# Side-chain replacements in a minibinder for a Campylobacter methyltransferase

The target was a class I SAM-dependent methyltransferase from Campylobacter fetus, possibly just one domain of it, and the binder was a 70-residue miniprotein. Every structure and outcome here came from computational prediction, not from an experiment.

Target sequence: MINDLIKASYDEVLYRSNSYNMTCIDRLYEVAKMHGLSPRNPDNARVLEIGCASGGNIMGQAINHPNSHFIGIDLSDEQVKIGKEAICSIGIKNIELITMDICDLISIYKDKLSFDYIIVHGVYSWVPNEVRAAILESSRELLDDDGVALN

Starting binder: MDEHLLLMLEDPRIKIIVLTEDADGNPVYVLLLRYDDDIIYYIDPDGEEQESPEEEFSEPLEVIIVRVKQ

The two are predicted to dock like this:
Amino acid sequence: MINDLIKASYDEVLYRSNSYNMTCIDRLYEVAKMHGLSPRNPDNARVLEIGCASGGNIMGQAINHPNSHFIGIDLSDEQVKIGKEAICSIGIKNIELITMDICDLISIYKDKLSFDYIIVHGVYSWVPNEVRAAILESSRELLDDDGVALN
Amino acid sequence: MDEHLLLMLEDPRIKIIVLTEDADGNPVYVLLLRYDDDIIYYIDPDGEEQESPEEEFSEPLEVIIVRVKQ
């Protein structure tokens, strides 16, 4: 009985640790606030992840922030398909995954949709110079006022 | 450091926060101010202006770009 309570508490701590990883918009919010900036509240924000694969990074964030809206893009149609199936199975309503080349991102969304958070993690330093430039220009062009991008 | 990133410092709407290492190797967030003549100027965690030759500035572990309201 006591061992079961300790185990449940330990599992809860592990879950919370995974929810506050370095690509979590809650962390980005706090870092920007620490520097005197005015980031959008994570509970009511538009979020883009570039290079989302099957959506594992933003799926939990979408669950934790049901009034926020998440879009993930990835070049791999196979990964996006896997993610869409998981999203449908779980019933998450505020997330969409899209197969897209990052170099098309600005032409698709400029003057149509802006974001409060843009997440690009784990790919920035591994991509060709042209792709890296497109990532940086996406931050310049697609962030809303007070928007925050992690690269 | 990426040249495209350093060029963005010229945009007055853009603030750039990087995760770098202090002298002891501890991760710290600093706010980049400008890049001039191969020198990076930044604000350290204590709020003090500092400067570093680009070649001596640790490669950022994270880059956070903020578009500020004008």

In the starting model, the binder's fifth strand ran alongside the target's C-terminal strand, with backbone hydrogen bonds from binder Val63, Ile65 and Arg67 to the stretch between target Asp146 and Asn151. On one side of this pairing, binder Ile17, Tyr29, Glu62 and Ile64 met the target helix running from Arg27 to His35. On the other, the binder's first helix and flanking loops lay against the helix bearing target Arg132, Ala133, Leu136 and Arg140. Each step made one replacement in the parent, the best design up to that point.

1. Glu62Thr likely disfavored complex formation. On the binder's fifth strand, glutamate had formed a salt bridge with target Arg27 and rested against Met22 and Leu150. Threonine kept only the Leu150 contact, and binder Tyr29 also lost its hydrogen bond to Arg27. A short, neutral side chain seemed a poor partner for that arginine, and the parent stayed.

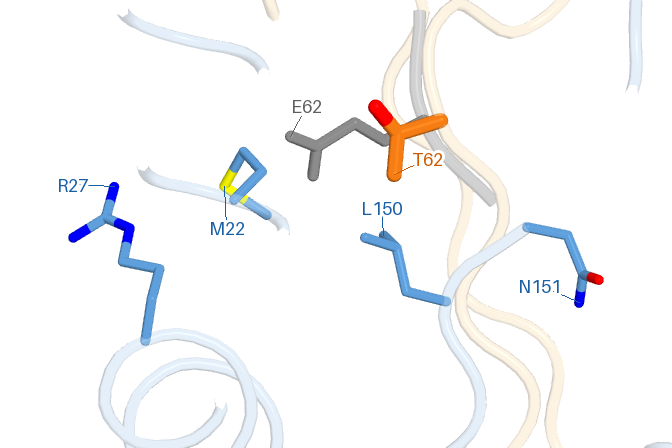
Glu62Thr near target Met22, Arg27, Leu150 and Asn151, with the old side chain gray, the new one orange and target residues blue. In every panel, a dashed line is a polar contact in that particular model; the description keeps to bonds found in a majority of the models.

2. With Asp2Trp in place, the binder was predicted to hold the target more loosely. Aspartate, in the loop before the first helix, had hydrogen-bonded to target Tyr124 and lain against Arg132 in a salt bridge. Tryptophan found no lasting contact. The lost charge pair, the awkward bulk or both may have been responsible, and the replacement was dropped.

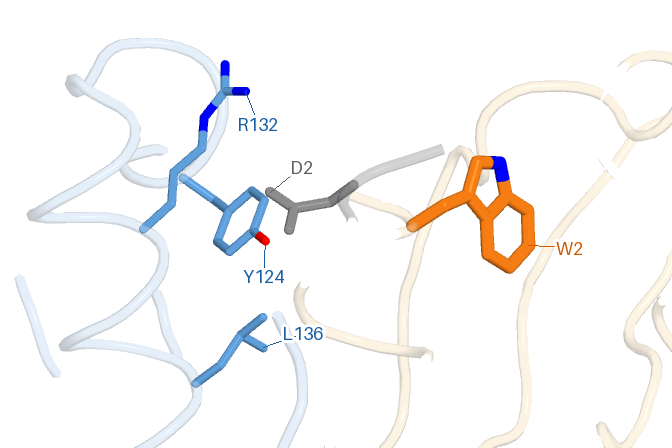
Asp2Trp with target Tyr124, Arg132 and Leu136.

3. Introducing Ile64Val left the binder's predicted affinity about the same. Isoleucine had reached from the fifth strand to target Leu28 and Val31, whereas valine only grazed these and the stretch from Val148 to Leu150. Valine is one carbon smaller but still branched, greasy and suited to a strand, which may have been enough. A tie did not displace the parent.

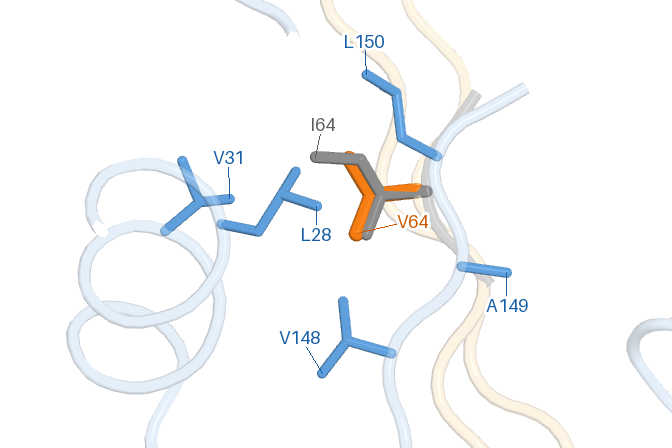
Ile64Val among target Leu28, Val31, Val148, Ala149 and Leu150.

4. Ile64Ala likely worked against complex formation. Alanine fell short of target Leu28 and Val31 altogether and merely brushed Val148, Ala149 and Leu150. Taken with the valine result, this suggested that the hydrophobic patch tolerated a little trimming but not the loss of most of the side chain. Ile64 stayed.

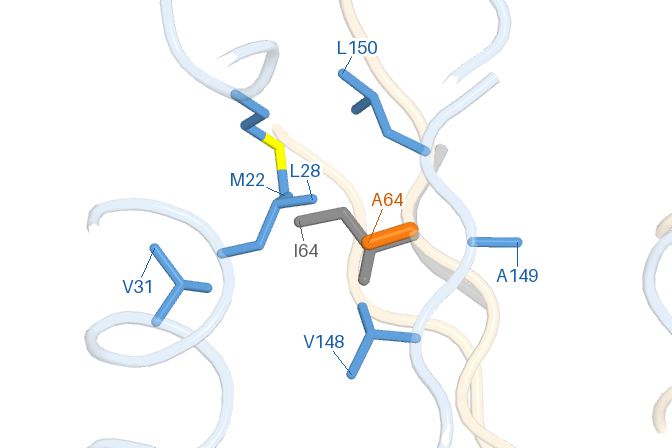
Ile64Ala with target Leu28, Val31 and Val148 to Leu150.

5. Carrying Arg67Ile, the binder was expected to bind much as before. Near the end of the fifth strand, arginine had hydrogen-bonded to the backbone of target Arg140 and Leu143 and formed a salt bridge with Asp145. Isoleucine gave these up but preserved the packing on Leu143 and the backbone pairing with Asp146 and Gly147. New contacts, from binder Lys15 to target Leu37 and from binder Lys69 to the Asp146 backbone, may have compensated. The parent was retained.

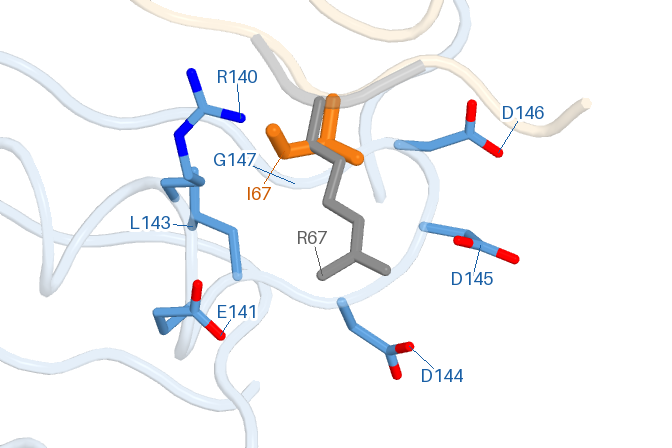
Arg67Ile beside target Arg140, Leu143, Asp145, Asp146 and Gly147.

6. Putting Asp11Glu into the binder made little difference to its computed affinity. Both acids bridged from the loop after the first helix to target Arg140, and the longer glutamate also leaned on it. Binder Arg13 gained a salt bridge to target Asp145 as binder Arg67 lost its own, and the Lys15 and Lys69 contacts of step 5 reappeared. Either acid seemed to serve, and Asp11 stayed.

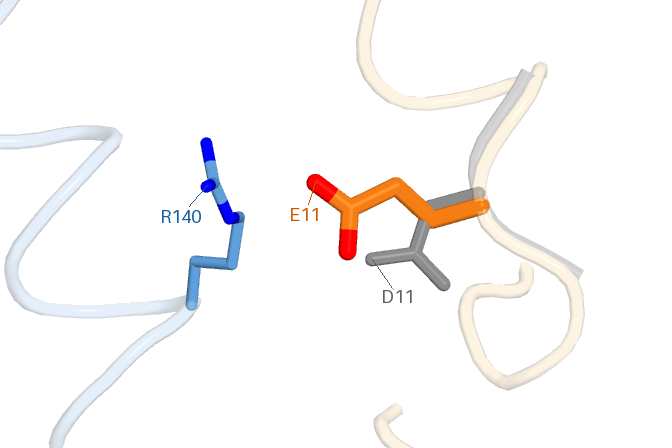
Asp11Glu next to target Arg140.

7. Arg67His likely disfavored complex formation, and by a wide margin. The variant could not be placed on the target with confidence, so there were no reliable contacts to compare with arginine's. Since isoleucine had been tolerated, lost charge alone was an unlikely cause. Perhaps the polar ring fitted badly beside target Leu143. The replacement was discarded.

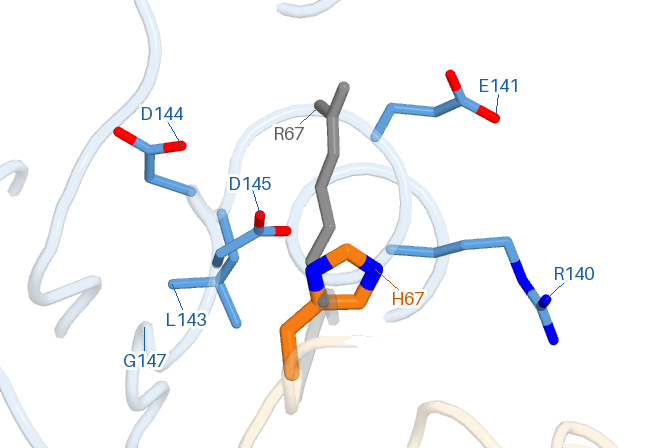
Arg67His with target Arg140, Leu143, Asp145 and Gly147.

8. Once Tyr29Leu was made, predicted binding remained about where it had been. Tyrosine, on the binder's second strand, had hydrogen-bonded to target Arg27 while lying against Val31 and His35. Leucine kept the packing without the hydrogen bond, suggesting that the hydroxyl added little here. The parent kept its tyrosine.

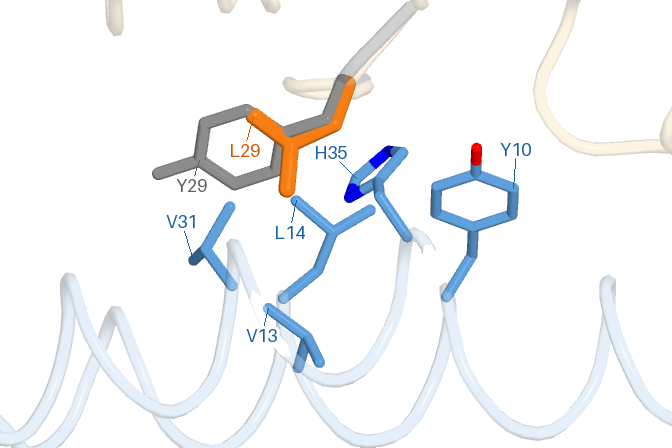
Tyr29Leu near target Val31 and His35, with the old binder overlaid on the new pose.

9. Introducing Lys69Tyr lowered the predicted affinity. Both side chains, in the binder's C-terminal tail, rested on target Asp145, so the contacts did not explain the drop. A positive charge may simply have suited the acidic Asp145 and Asp146 better than an aromatic ring did. Lys69 stayed.

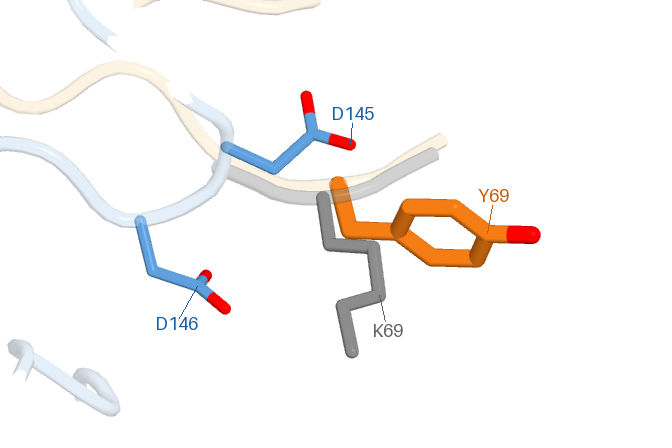
Lys69Tyr by target Asp145 and Asp146, with the old binder overlaid on the new pose.

10. His4Arg likely favored complex formation. Histidine, on the first helix, had touched only target Ala133. Arginine kept that contact and reached far enough to hydrogen-bond to Asn129, which plausibly helped despite the like charge of target Arg132 nearby. The Lys15 and Lys69 contacts from the neutral steps 5 and 6 returned, while binder Met8 slipped off target Leu136 and binder Arg67 lost its salt bridge to Asp145. This variant became the parent.

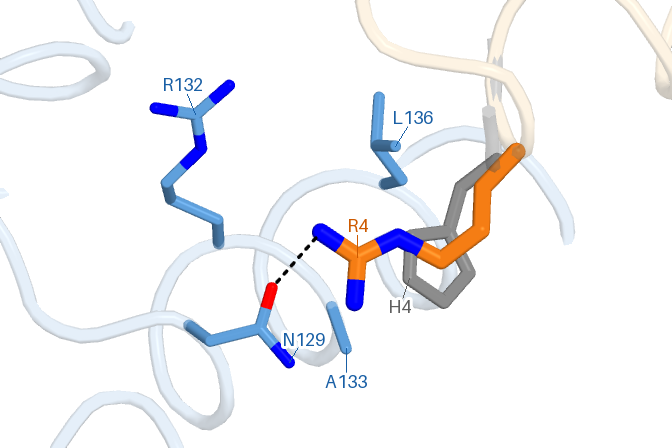
His4Arg with target Asn129, Arg132, Ala133 and Leu136, with the old binder overlaid on the new pose.

11. With Glu21Tyr added, the binder was modelled as binding about as well as its parent. Neither residue at this first-strand position made steady contact with the target, which probably explained the indifference. Binder Glu62 regained a contact with target Met22, but the replacement was not kept.

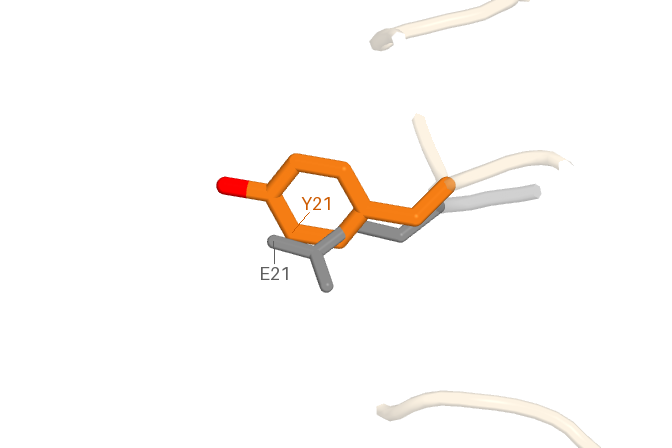
Glu21Tyr, with no target residue close enough to be drawn.

12. Introducing Ile14Trp raised the binder's predicted affinity. Isoleucine, on the first strand, had no persistent contact with the target, but the larger tryptophan reached target Arg140. An indole ring offers a broad, electron-rich face that suits an arginine side chain. Binder Arg4 and Met8 also settled onto target Leu136, and the extra packing apparently outweighed binder Arg13 drawing close to the like-charged Arg140. This became the new parent, carrying Arg4 and Trp14.

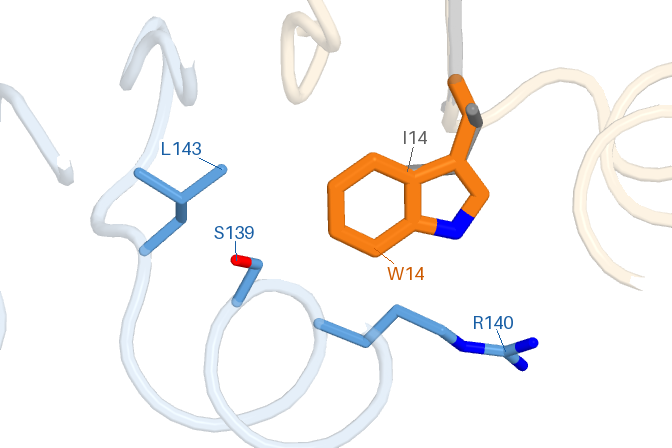
Ile14Trp beside target Ser139, Arg140 and Leu143.

13. Asp46Asn likely left complex formation unaffected. This binder loop position had no steady hold on the target as either acid or amide, so removing the charge presumably disturbed little. The parent was unchanged.

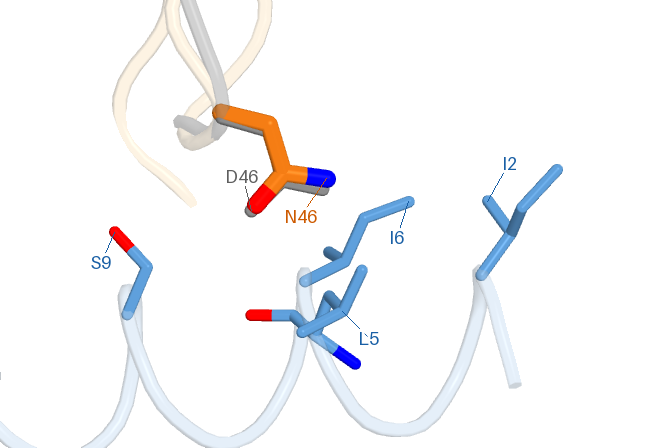
Asp46Asn with target Ile2, Leu5, Ile6 and Ser9, with the old binder overlaid on the new pose.

14. Once Lys69Arg was in place, the binder was expected to bind as before. Lysine had rested on target Asp145 and hydrogen-bonded to the backbone of Asp146. Arginine kept the packing and traded that bond for salt bridges with both aspartates. Charge pairs on a flexible tail often add little, and either basic residue seemed adequate. Lys69 was retained.

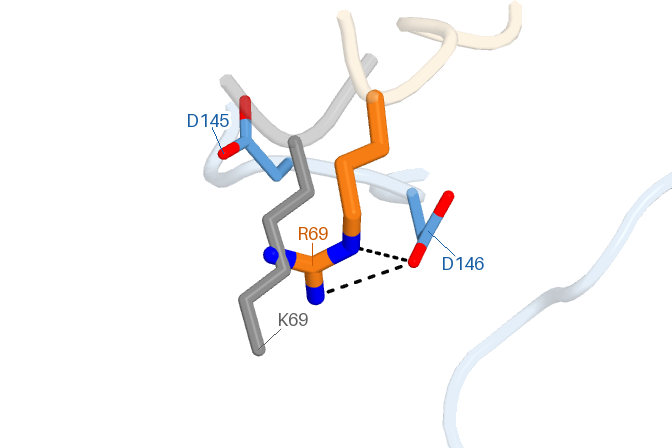
Lys69Arg facing target Asp145 and Asp146.

15. Introducing Asp2Asn kept the computed affinity roughly level. In this parent, aspartate no longer bridged to target Arg132 and held only its hydrogen bond to Tyr124. Asparagine lost that too, and binder Arg4 moved away from target Asn129, Ala133 and the repulsive Arg132. The tie suggested that the Tyr124 bond was dispensable, and cautioned against crediting step 10 to the Asn129 bond alone. Asp2 stayed.

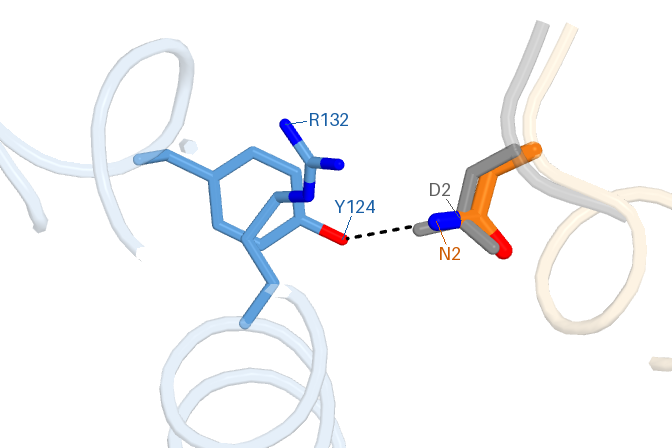
Asp2Asn near target Tyr124 and Arg132.

16. Arg67Val likely disfavored complex formation. In this parent, arginine had packed against target Leu143 and Asp145, hydrogen-bonded to the Leu143 backbone and recovered its salt bridge with Asp145. Valine kept only the Leu143 packing and the strand pairing, just as the tolerated isoleucine had, so the contacts did not separate the two. Valine's smaller size or the different parent may have mattered. Arg67 remained.

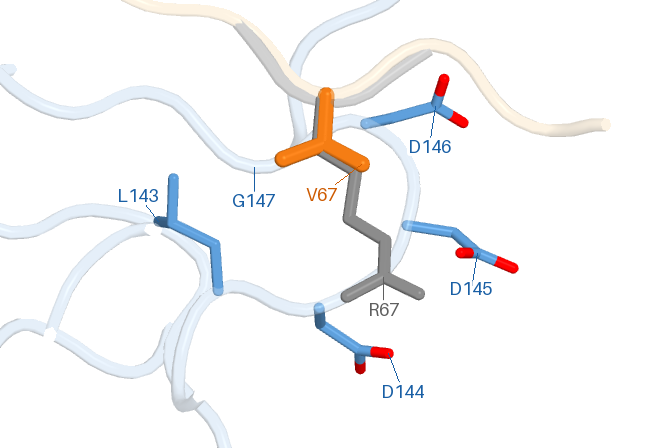
Arg67Val along target Leu143 to Gly147, with the old binder overlaid on the new pose.

17. With Met8Trp, the binder was predicted to bind the target more tightly. Methionine and tryptophan both reached from the first helix to target Leu136 and Arg140, and the only other change was that binder Arg4 left Leu136. The contacts therefore gave no clear reason for the gain, though a broad, rigid ring may have covered the same surface more fully. The replacement was kept.

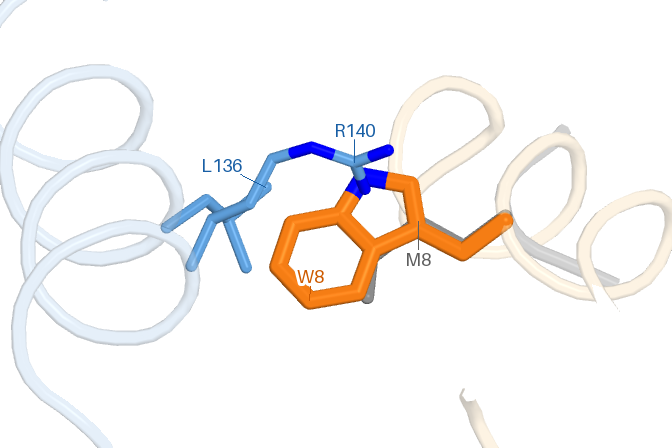
Met8Trp against target Leu136 and Arg140.

The best design overall combined His4Arg, Ile14Trp and Met8Trp. It was predicted to bind far better than the starting design, with a confidently modelled interface.

Final binder: MDERLLLWLEDPRWKIIVLTEDADGNPVYVLLLRYDDDIIYYIDPDGEEQESPEEEFSEPLEVIIVRVKQ

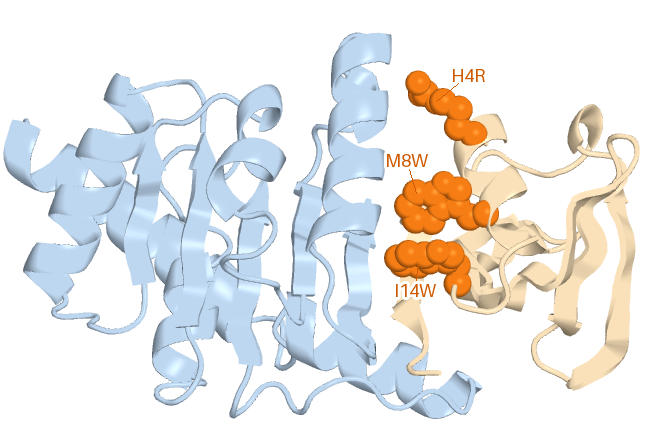
The final complex, with the target pale blue, the binder pale orange and the side chains that differ from the start as orange spheres.

For this target, the predictions favored a binder that paired its backbone with the target's C-terminal strand and supported that pairing with suitable side chains. They favored glutamate at binder position 62, facing target Arg27, and a branched hydrophobic residue at 64, by Leu28 and Val31. Position 67, beside target Leu143, suited arginine and tolerated isoleucine in the starting design, while 69 suited lysine or arginine near Asp145 and Asp146. The gains all came along the target helix from Asn129 to Arg140, with arginine at binder position 4 and tryptophans at 8 and 14 against Arg140, where either acid at 11 supplied a salt bridge. Position 29 accepted tyrosine or leucine, and the changes at 21 and 46 mattered little. The predictions argued against tryptophan at 2, threonine at 62, alanine at 64, tyrosine at 69, and valine or, above all, histidine at 67.